Engineer: What kind of surface does the binder cover?

Analyst: A largely nonpolar patch with polar and charged edges, formed by a helix, nearby loops and a little strand, on a PilZ domain-containing protein from Nitrospirota. All structures and binding outcomes here come from computation, not measurement.

Engineer: The target sequence is: MMRPRQSRRFAVQLPAVYAVGNDRHGATILNLSAQGCAVTAERLPAAAAYVSLEVVLLNDMPPVAVELAAVRWVADHRCGLEFIRMAPAMSSRLKAFVDLLESTP

The starting minibinder, 85 residues long, is: SKEEIKEEVKRLVREAVRILREKGVDRYMAQFLKGYGAEVAKGNLKNKPEFEFAEEAMKYVAKRLGSEELKRIFDRIIELVKELQ

In silico complex, binder last:
């Protein structure tokens, strides 16, 4: 029996900011799931580092905050982030966004 | 009937998407709203956090744009979806 897959990653272009301590950096989300994302940025965090992340899902609304994300890989101008800690309300908003995009005809 | 309500929600979503595009609003809001309409049509409505977020987004966008037309459409969508519960 195949294991259920984690949430699909969707190709997107969403504004984001990640931070290491007080150092904030602009980024663009290139794909997104409820559990993680890939980002591009002029300045990337170190591999195996931990960051916070704010993602603008809808430009008309406040960003979704990921309190802790792990940098799982870094290549070229991209890195992969795994979401480790999110407030339940933020996780629900992220899941809502991803699920409703998946439902788009 | 429930099917009539679902069809009316679908019509209202299309109209809202038209207005959003006319006003140059971010494409993800229109796409998100279409997904919402599809979930309503399937009957996947009860106790989903997605619908609370979608309703919040609709109210926020109408207010930010200052559009009474969008507000009326979104309020009607929200009302009709409650009737499906």
């Amino acid at each position: 029996m195949m294991r259920p897959r984690q949430s699909r990653r969707f190709a997107v272009q969403l504004p984001a900011v990640y931070a290491v301590g007080n150092d904030r950096h602009g980024a663009t989300i290139l794909n997104l799931s409820a559990q993680g994302c890939a980002v591009t940025a002029e300045r990337l965090p170190a591999a195996a580092a931990y960051v916070s992340l704010e993602v603008v899902l809808l430009n008309d609304m406040p960003p979704v905050a990921v309190e802790l994300a792990a940098v799982r890989w870094v290549a070229d101008h991209r890195c992969g982030l795994e979401f480790i800690r999110m407030a339940p309300a933020m996780s629900s908003r992220l899941k809502a966004f991803v699920d409703l995009l998946e439902s788009t005809p | 009937s429930k099917e009539e309500i679902k069809e009316e929600v679908k019509r209202l979503v299309r109209e809202a998407v038209r207005i959003l595009r006319e006003k140059g609003v971010d494409r993800y809001m229109a796409q998100f709203l279409k997904g919402y309409g599809a979930e309503v049509a399937k009957g996947n409505l009860k106790n989903k956090p997605e619908f609370e977020f979608a309703e919040e987004a609709m109210k926020y966008v109408a207010k930010r744009l200052g559009s009474e037309e969008l507000k009326r459409i979104f309020d009607r969508i929200i009302e009709l979806v409650k009737e499906l519960q």

How do they meet?

Analyst: Mainly through binder helices 2 and 3. On helix 2, Y28 lies against target V12 and L14, and F32 against L58, F97 and L100. On helix 3, F53 touches target L58, M61, R93 and A96, while R64 forms a salt bridge with target D60.

Engineer: What do the binder substitutions Q31V and F53E do?

Analyst: They give a large predicted loss. Binder Q31, on helix 2, originally touches target L101 and T104, but the mutant cannot be placed reliably. Putting a charge into F53's mostly nonpolar site is a plausible cause, though neither substitution is tried alone.

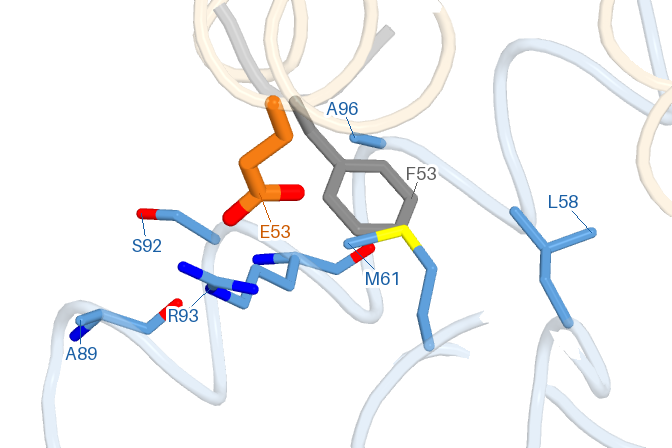
F53E overlaid on the earlier pose near target L58, M61, R93 and A96, with the old side chain gray, the new one orange and target residues blue. Each close-up shows one of several predicted models, with close polar atoms joined by dashes; a bond that most other predictions lack is treated as absent in the text.

Engineer: And Y28L with F53D?

Analyst: That mutant is far less likely to bind, by the model, and its position is uncertain. Binder Y28's ring against target V12 and L14 is replaced, and its hydrogen bond to the Q13 backbone is at risk. Losing aromatic surface on both helices probably hurts, as may the acid.

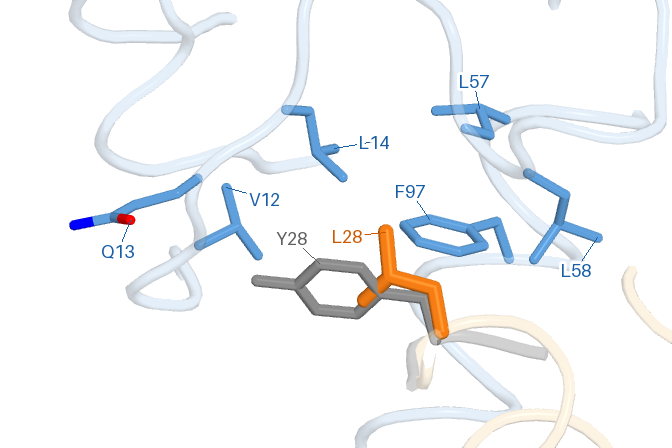
Y28L overlaid on the earlier pose near target V12, Q13 and L14.

Engineer: What about F32N and R64K?

Analyst: A much poorer predicted binder, with no dependable placement. Lysine keeps the charge that pairs with target D60, so suspicion falls more on polar asparagine facing the greasy target residues L58, F97 and L100.

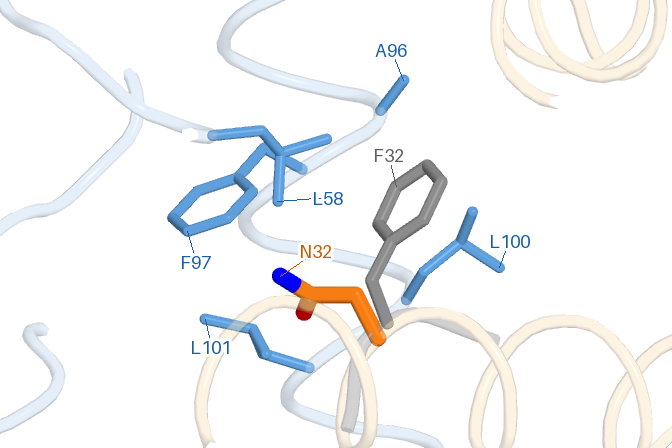
F32N overlaid on the earlier pose near target L58, F97 and L100.

Engineer: How does Q31M with F53D fare?

Analyst: It is a large predicted loss, leaving no trustworthy contacts to inspect. Methionine replaces the glutamine beside target L101 and T104. An acid at binder position 53 has now fared badly with different partners, suggesting that burying it near target L58 and M61 is costly.

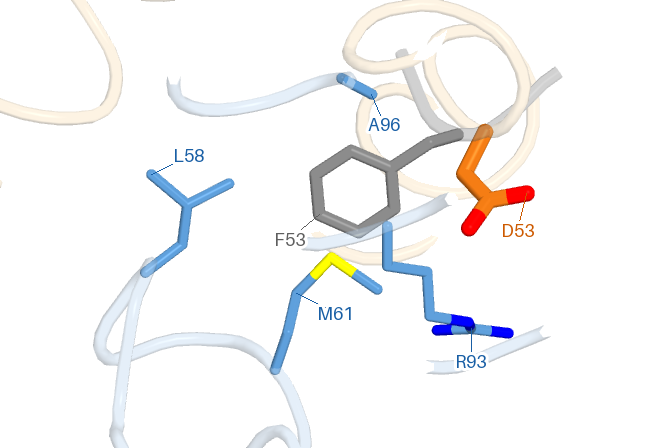
F53D overlaid on the earlier pose near target L58, M61, R93 and A96.

Engineer: What comes of M29Y and E39N?

Analyst: Predicted binding is about unchanged. On helix 2, tyrosine touches target L58 as methionine does, and N39 keeps the hydrogen bond to target S103 while leaving L100. Elsewhere, binder E50 gains contact with target D99, binder F32 loses target F97, and binder Y60 loses its bond to the target D60 backbone. Neither substitution is kept.

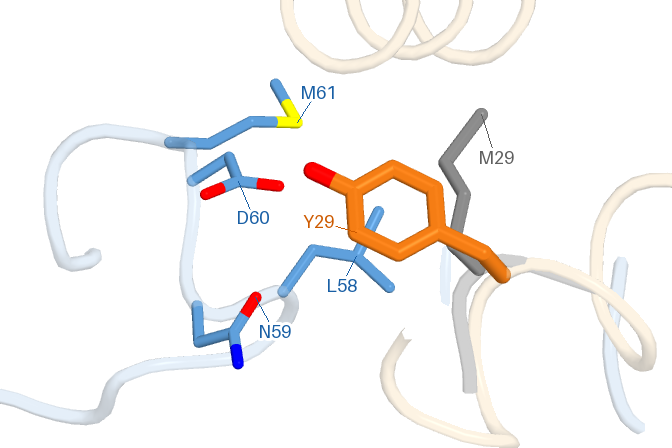
M29Y beside target L58, N59, D60 and M61.

Engineer: And E56W with V61N?

Analyst: Binding is much less likely, by the model, and no clear arrangement emerges. On helix 3, the original E56 touches target M61 and forms a salt bridge with R93, while V61 rests against target D60. Tryptophan's bulk or asparagine's weak helix preference could be responsible.

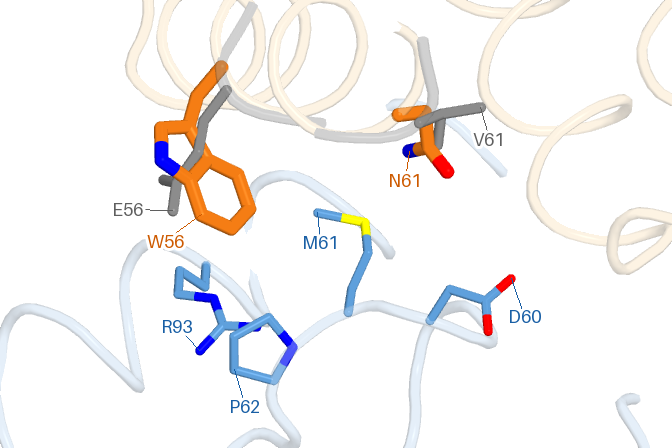
E56W and V61N near target D60, M61 and R93.

Engineer: What about E50R with F53Q?

Analyst: No real predicted change, so the start remains the best design so far. On helix 3, R50 keeps contact with target A96 and L100 and removes a negative charge near D99. Binder Q53 holds target R93 and A96 and trades L58 and M61 for S92, while binder E56 loses its M61 contact and salt bridge. Neutral glutamine may be tolerable where acids are not, or the charge relief may offset a cost.

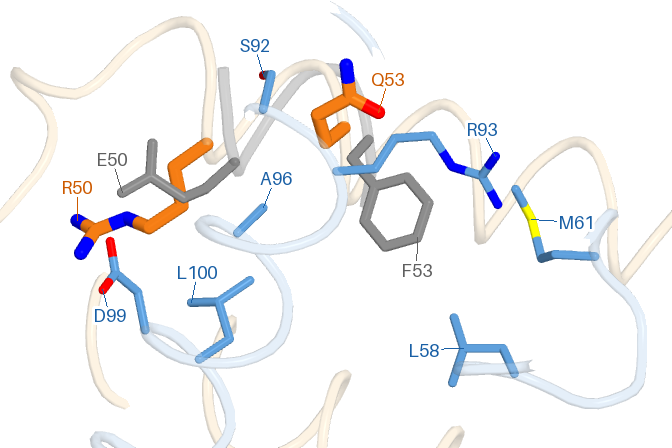
F53Q and E50R near target S92, R93, A96, D99 and L100.

Engineer: How about Q31F and K34H?

Analyst: A poorer predicted binder, with no reliable pose. Binder K34, on helix 2, only grazes target T104 and P105 beforehand. A rigid ring at position 31 may suit target L101 and T104 less than flexible glutamine, but the effects cannot be separated.

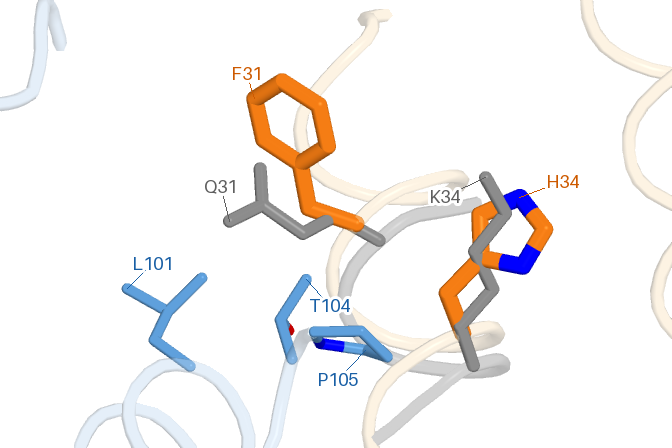
Q31F and K34H near target L101, T104 and P105.

Engineer: What happens with Q31R and Y60H?

Analyst: A predicted gain, and this becomes the best design so far. Binder R31 keeps glutamine's contacts, including its own backbone's hydrogen bond to target T104, and adds a bond to the L101 backbone. On helix 3, H60 retains target M61 but gives up tyrosine's packing and hydrogen bond with target D60. Arginine's long reach as a hydrogen-bond donor may help, though histidine could contribute too.

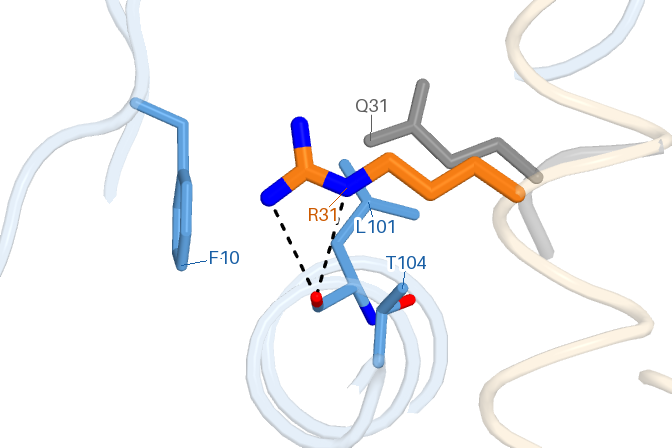
Q31R near target F10, L101 and T104.

Engineer: On that design, what do F32V and A38S do?

Analyst: They make it far more likely to bind, by the model, and both carry forward. Binder V32 keeps target L58 and F97 but no longer reaches L100. On helix 2, S38 hydrogen-bonds to the target S103 backbone, which alanine hardly touches. Binder loop residue D26 gains a bond to the target N59 backbone, despite nearing the like-charged D60. Binder F53 exchanges target M61 for F97, and R31 loses its packing against target T104. A smaller nonpolar residue and a new hydroxyl may together let the binder settle better.

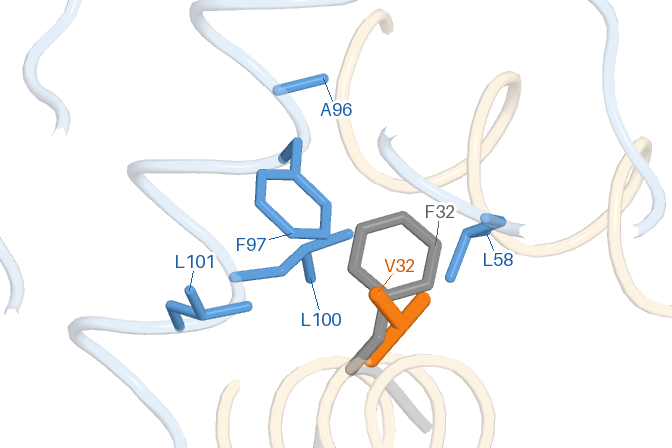
F32V near target L58, F97 and L100.

Engineer: And F53V with H60Y?

Analyst: That is a large predicted loss against the best design so far. Binder Y60 restores its contacts with target D60, but V53 reaches only target A96, dropping L58, R93 and F97. Binder A57 also loses target M61. Valine is probably too short here, given that glutamine still reaches R93, although the reversion may share the blame.

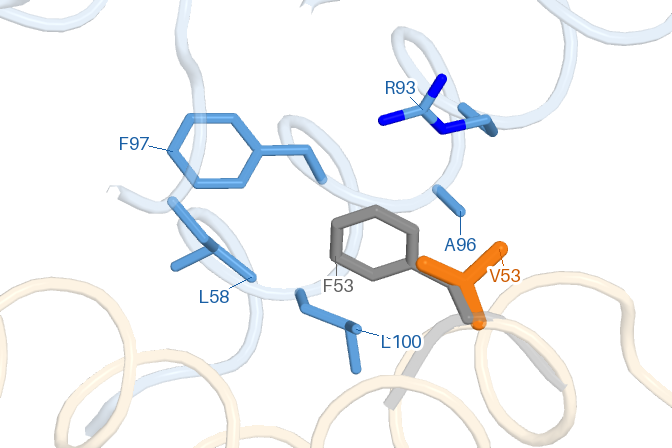
F53V near target L58, R93, A96 and F97.

Engineer: What about D26L and G35N?

Analyst: This mutant is a much poorer predicted binder. Leucine loses the hydrogen bond to target N59 and scarcely meets it. On helix 2, N35 fills space beside target L100 and S103 and bonds to the L100 backbone. Binder R31 shifts its hydrogen bonding from target T104 to L101, and binder V32 and K34 lose target L58 and T104 respectively. The lost loop bond, or crowding where glycine leaves room, may outweigh the new contacts.

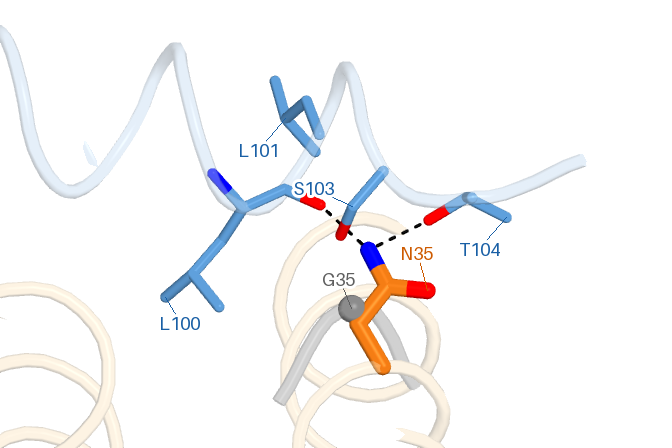
G35N near target L100, L101, S103 and T104.

Engineer: How do K34L and E50A fare?

Analyst: They yield a better predicted binder, now the best design so far. Binder A50 keeps target A96 and L100 without putting an acid beside D99. Binder loop residue N47 now hydrogen-bonds to that aspartate, and F53 regains target M61. Since L34 only brushes target T104, where lysine packs, relief of repulsion seems the likelier explanation, though it is not isolated.

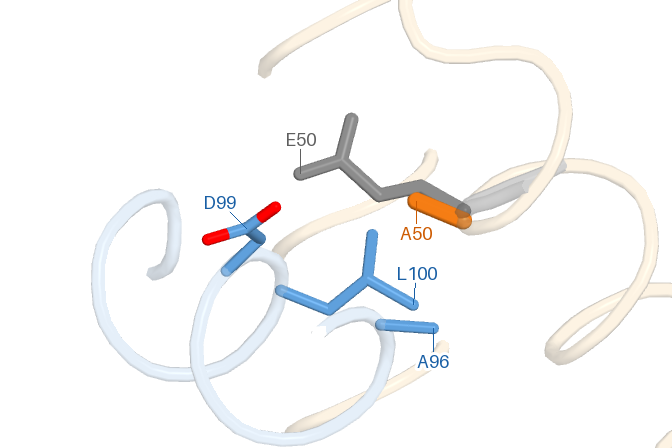
E50A near target A96, D99 and L100.

Engineer: What follows from L34R and E56D?

Analyst: The mutant is about as likely to bind, by the model, and is not kept. Binder R34 lies against target T104 and bonds to the P105 backbone, while D56 keeps target M61. Binder R27 gains a bond to target Q13, and F53 loses target M61. The contacts do not clearly explain why the extra bonds bring no benefit.

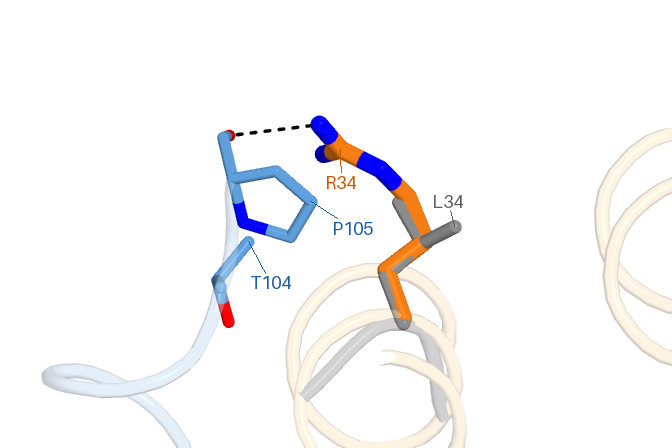
L34R near target T104 and P105.

Engineer: And E39A with A54M?

Analyst: Predicted binding stays level, so the best design so far stands. Alanine gives up binder E39's hydrogen bond and packing with target S103. On helix 3, M54 settles against target L100, which alanine only skims, and binder V32 and F53 reach it too. Added nonpolar contact may balance the lost bond.

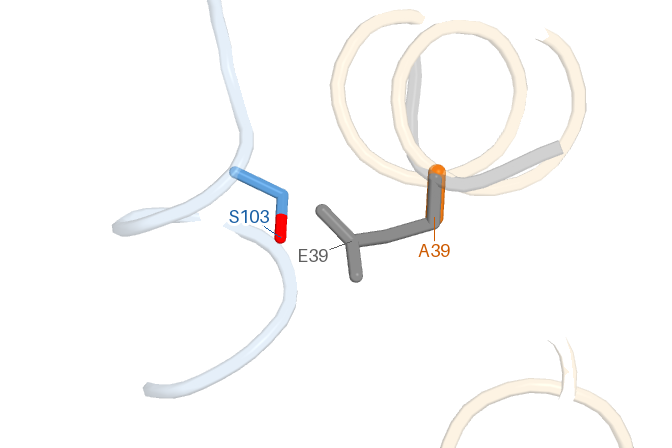
E39A beside target S103.

Engineer: What about R31L and A54K?

Analyst: A large predicted loss, with no convincing placement. Leucine removes arginine's polar tip near target L101 and T104, and lysine brings charge toward target L100. Similarly long methionine is tolerated at binder position 54, so charge seems more suspect than size, but either substitution could be the cause.

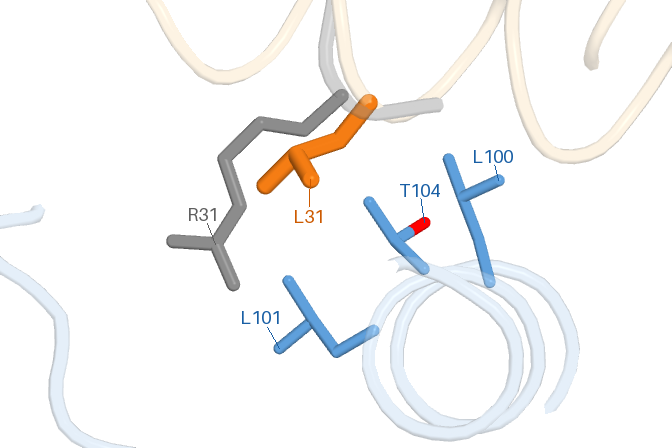
R31L near target L100, L101 and T104.

Engineer: Which design is best overall?

Analyst: The one carrying Q31R, F32V, K34L, A38S, E50A and Y60H. It is a far better predicted binder than the start, with a confidently modelled interface. Its sequence is: SKEEIKEEVKRLVREAVRILREKGVDRYMARVLLGYGSEVAKGNLKNKPAFEFAEEAMKHVAKRLGSEELKRIFDRIIELVKELQ

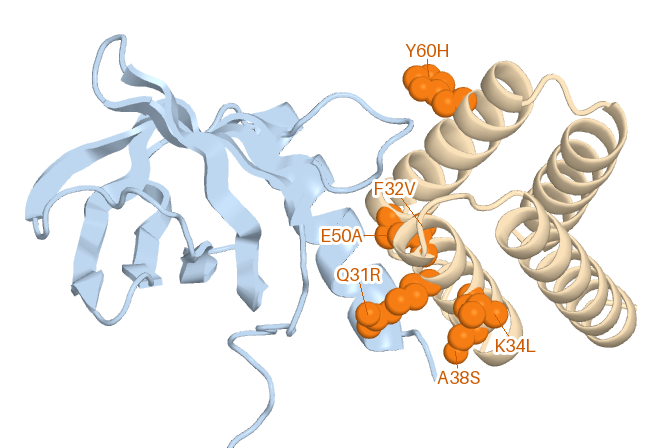
The whole final complex, with the target pale blue, the binder pale orange and side chains that differ from the start as orange spheres.

Engineer: So what does this target want from a binder?

Analyst: The predictions favor a nonpolar center: binder F53 spanning target L58, M61, R93, A96 and F97, a compact V32 against L58 and F97, and aromatic Y28 over V12, L14 and F97. Around it, they favor polar groups that meet the target backbone, with binder D26 at N59 and S38 at S103, plus a long, polar R31 beside target L101 and T104. Binder R64 pairs with target D60, while a small, neutral A50 and hydrogen-bonding N47 suit the area around target D99.

They disfavor acids or valine at binder position 53, asparagine at 32 or in place of G35, nonpolar replacements at 31, lysine at 54, and W56 together with N61. Because the substitutions come in pairs, each single-position preference remains an inference.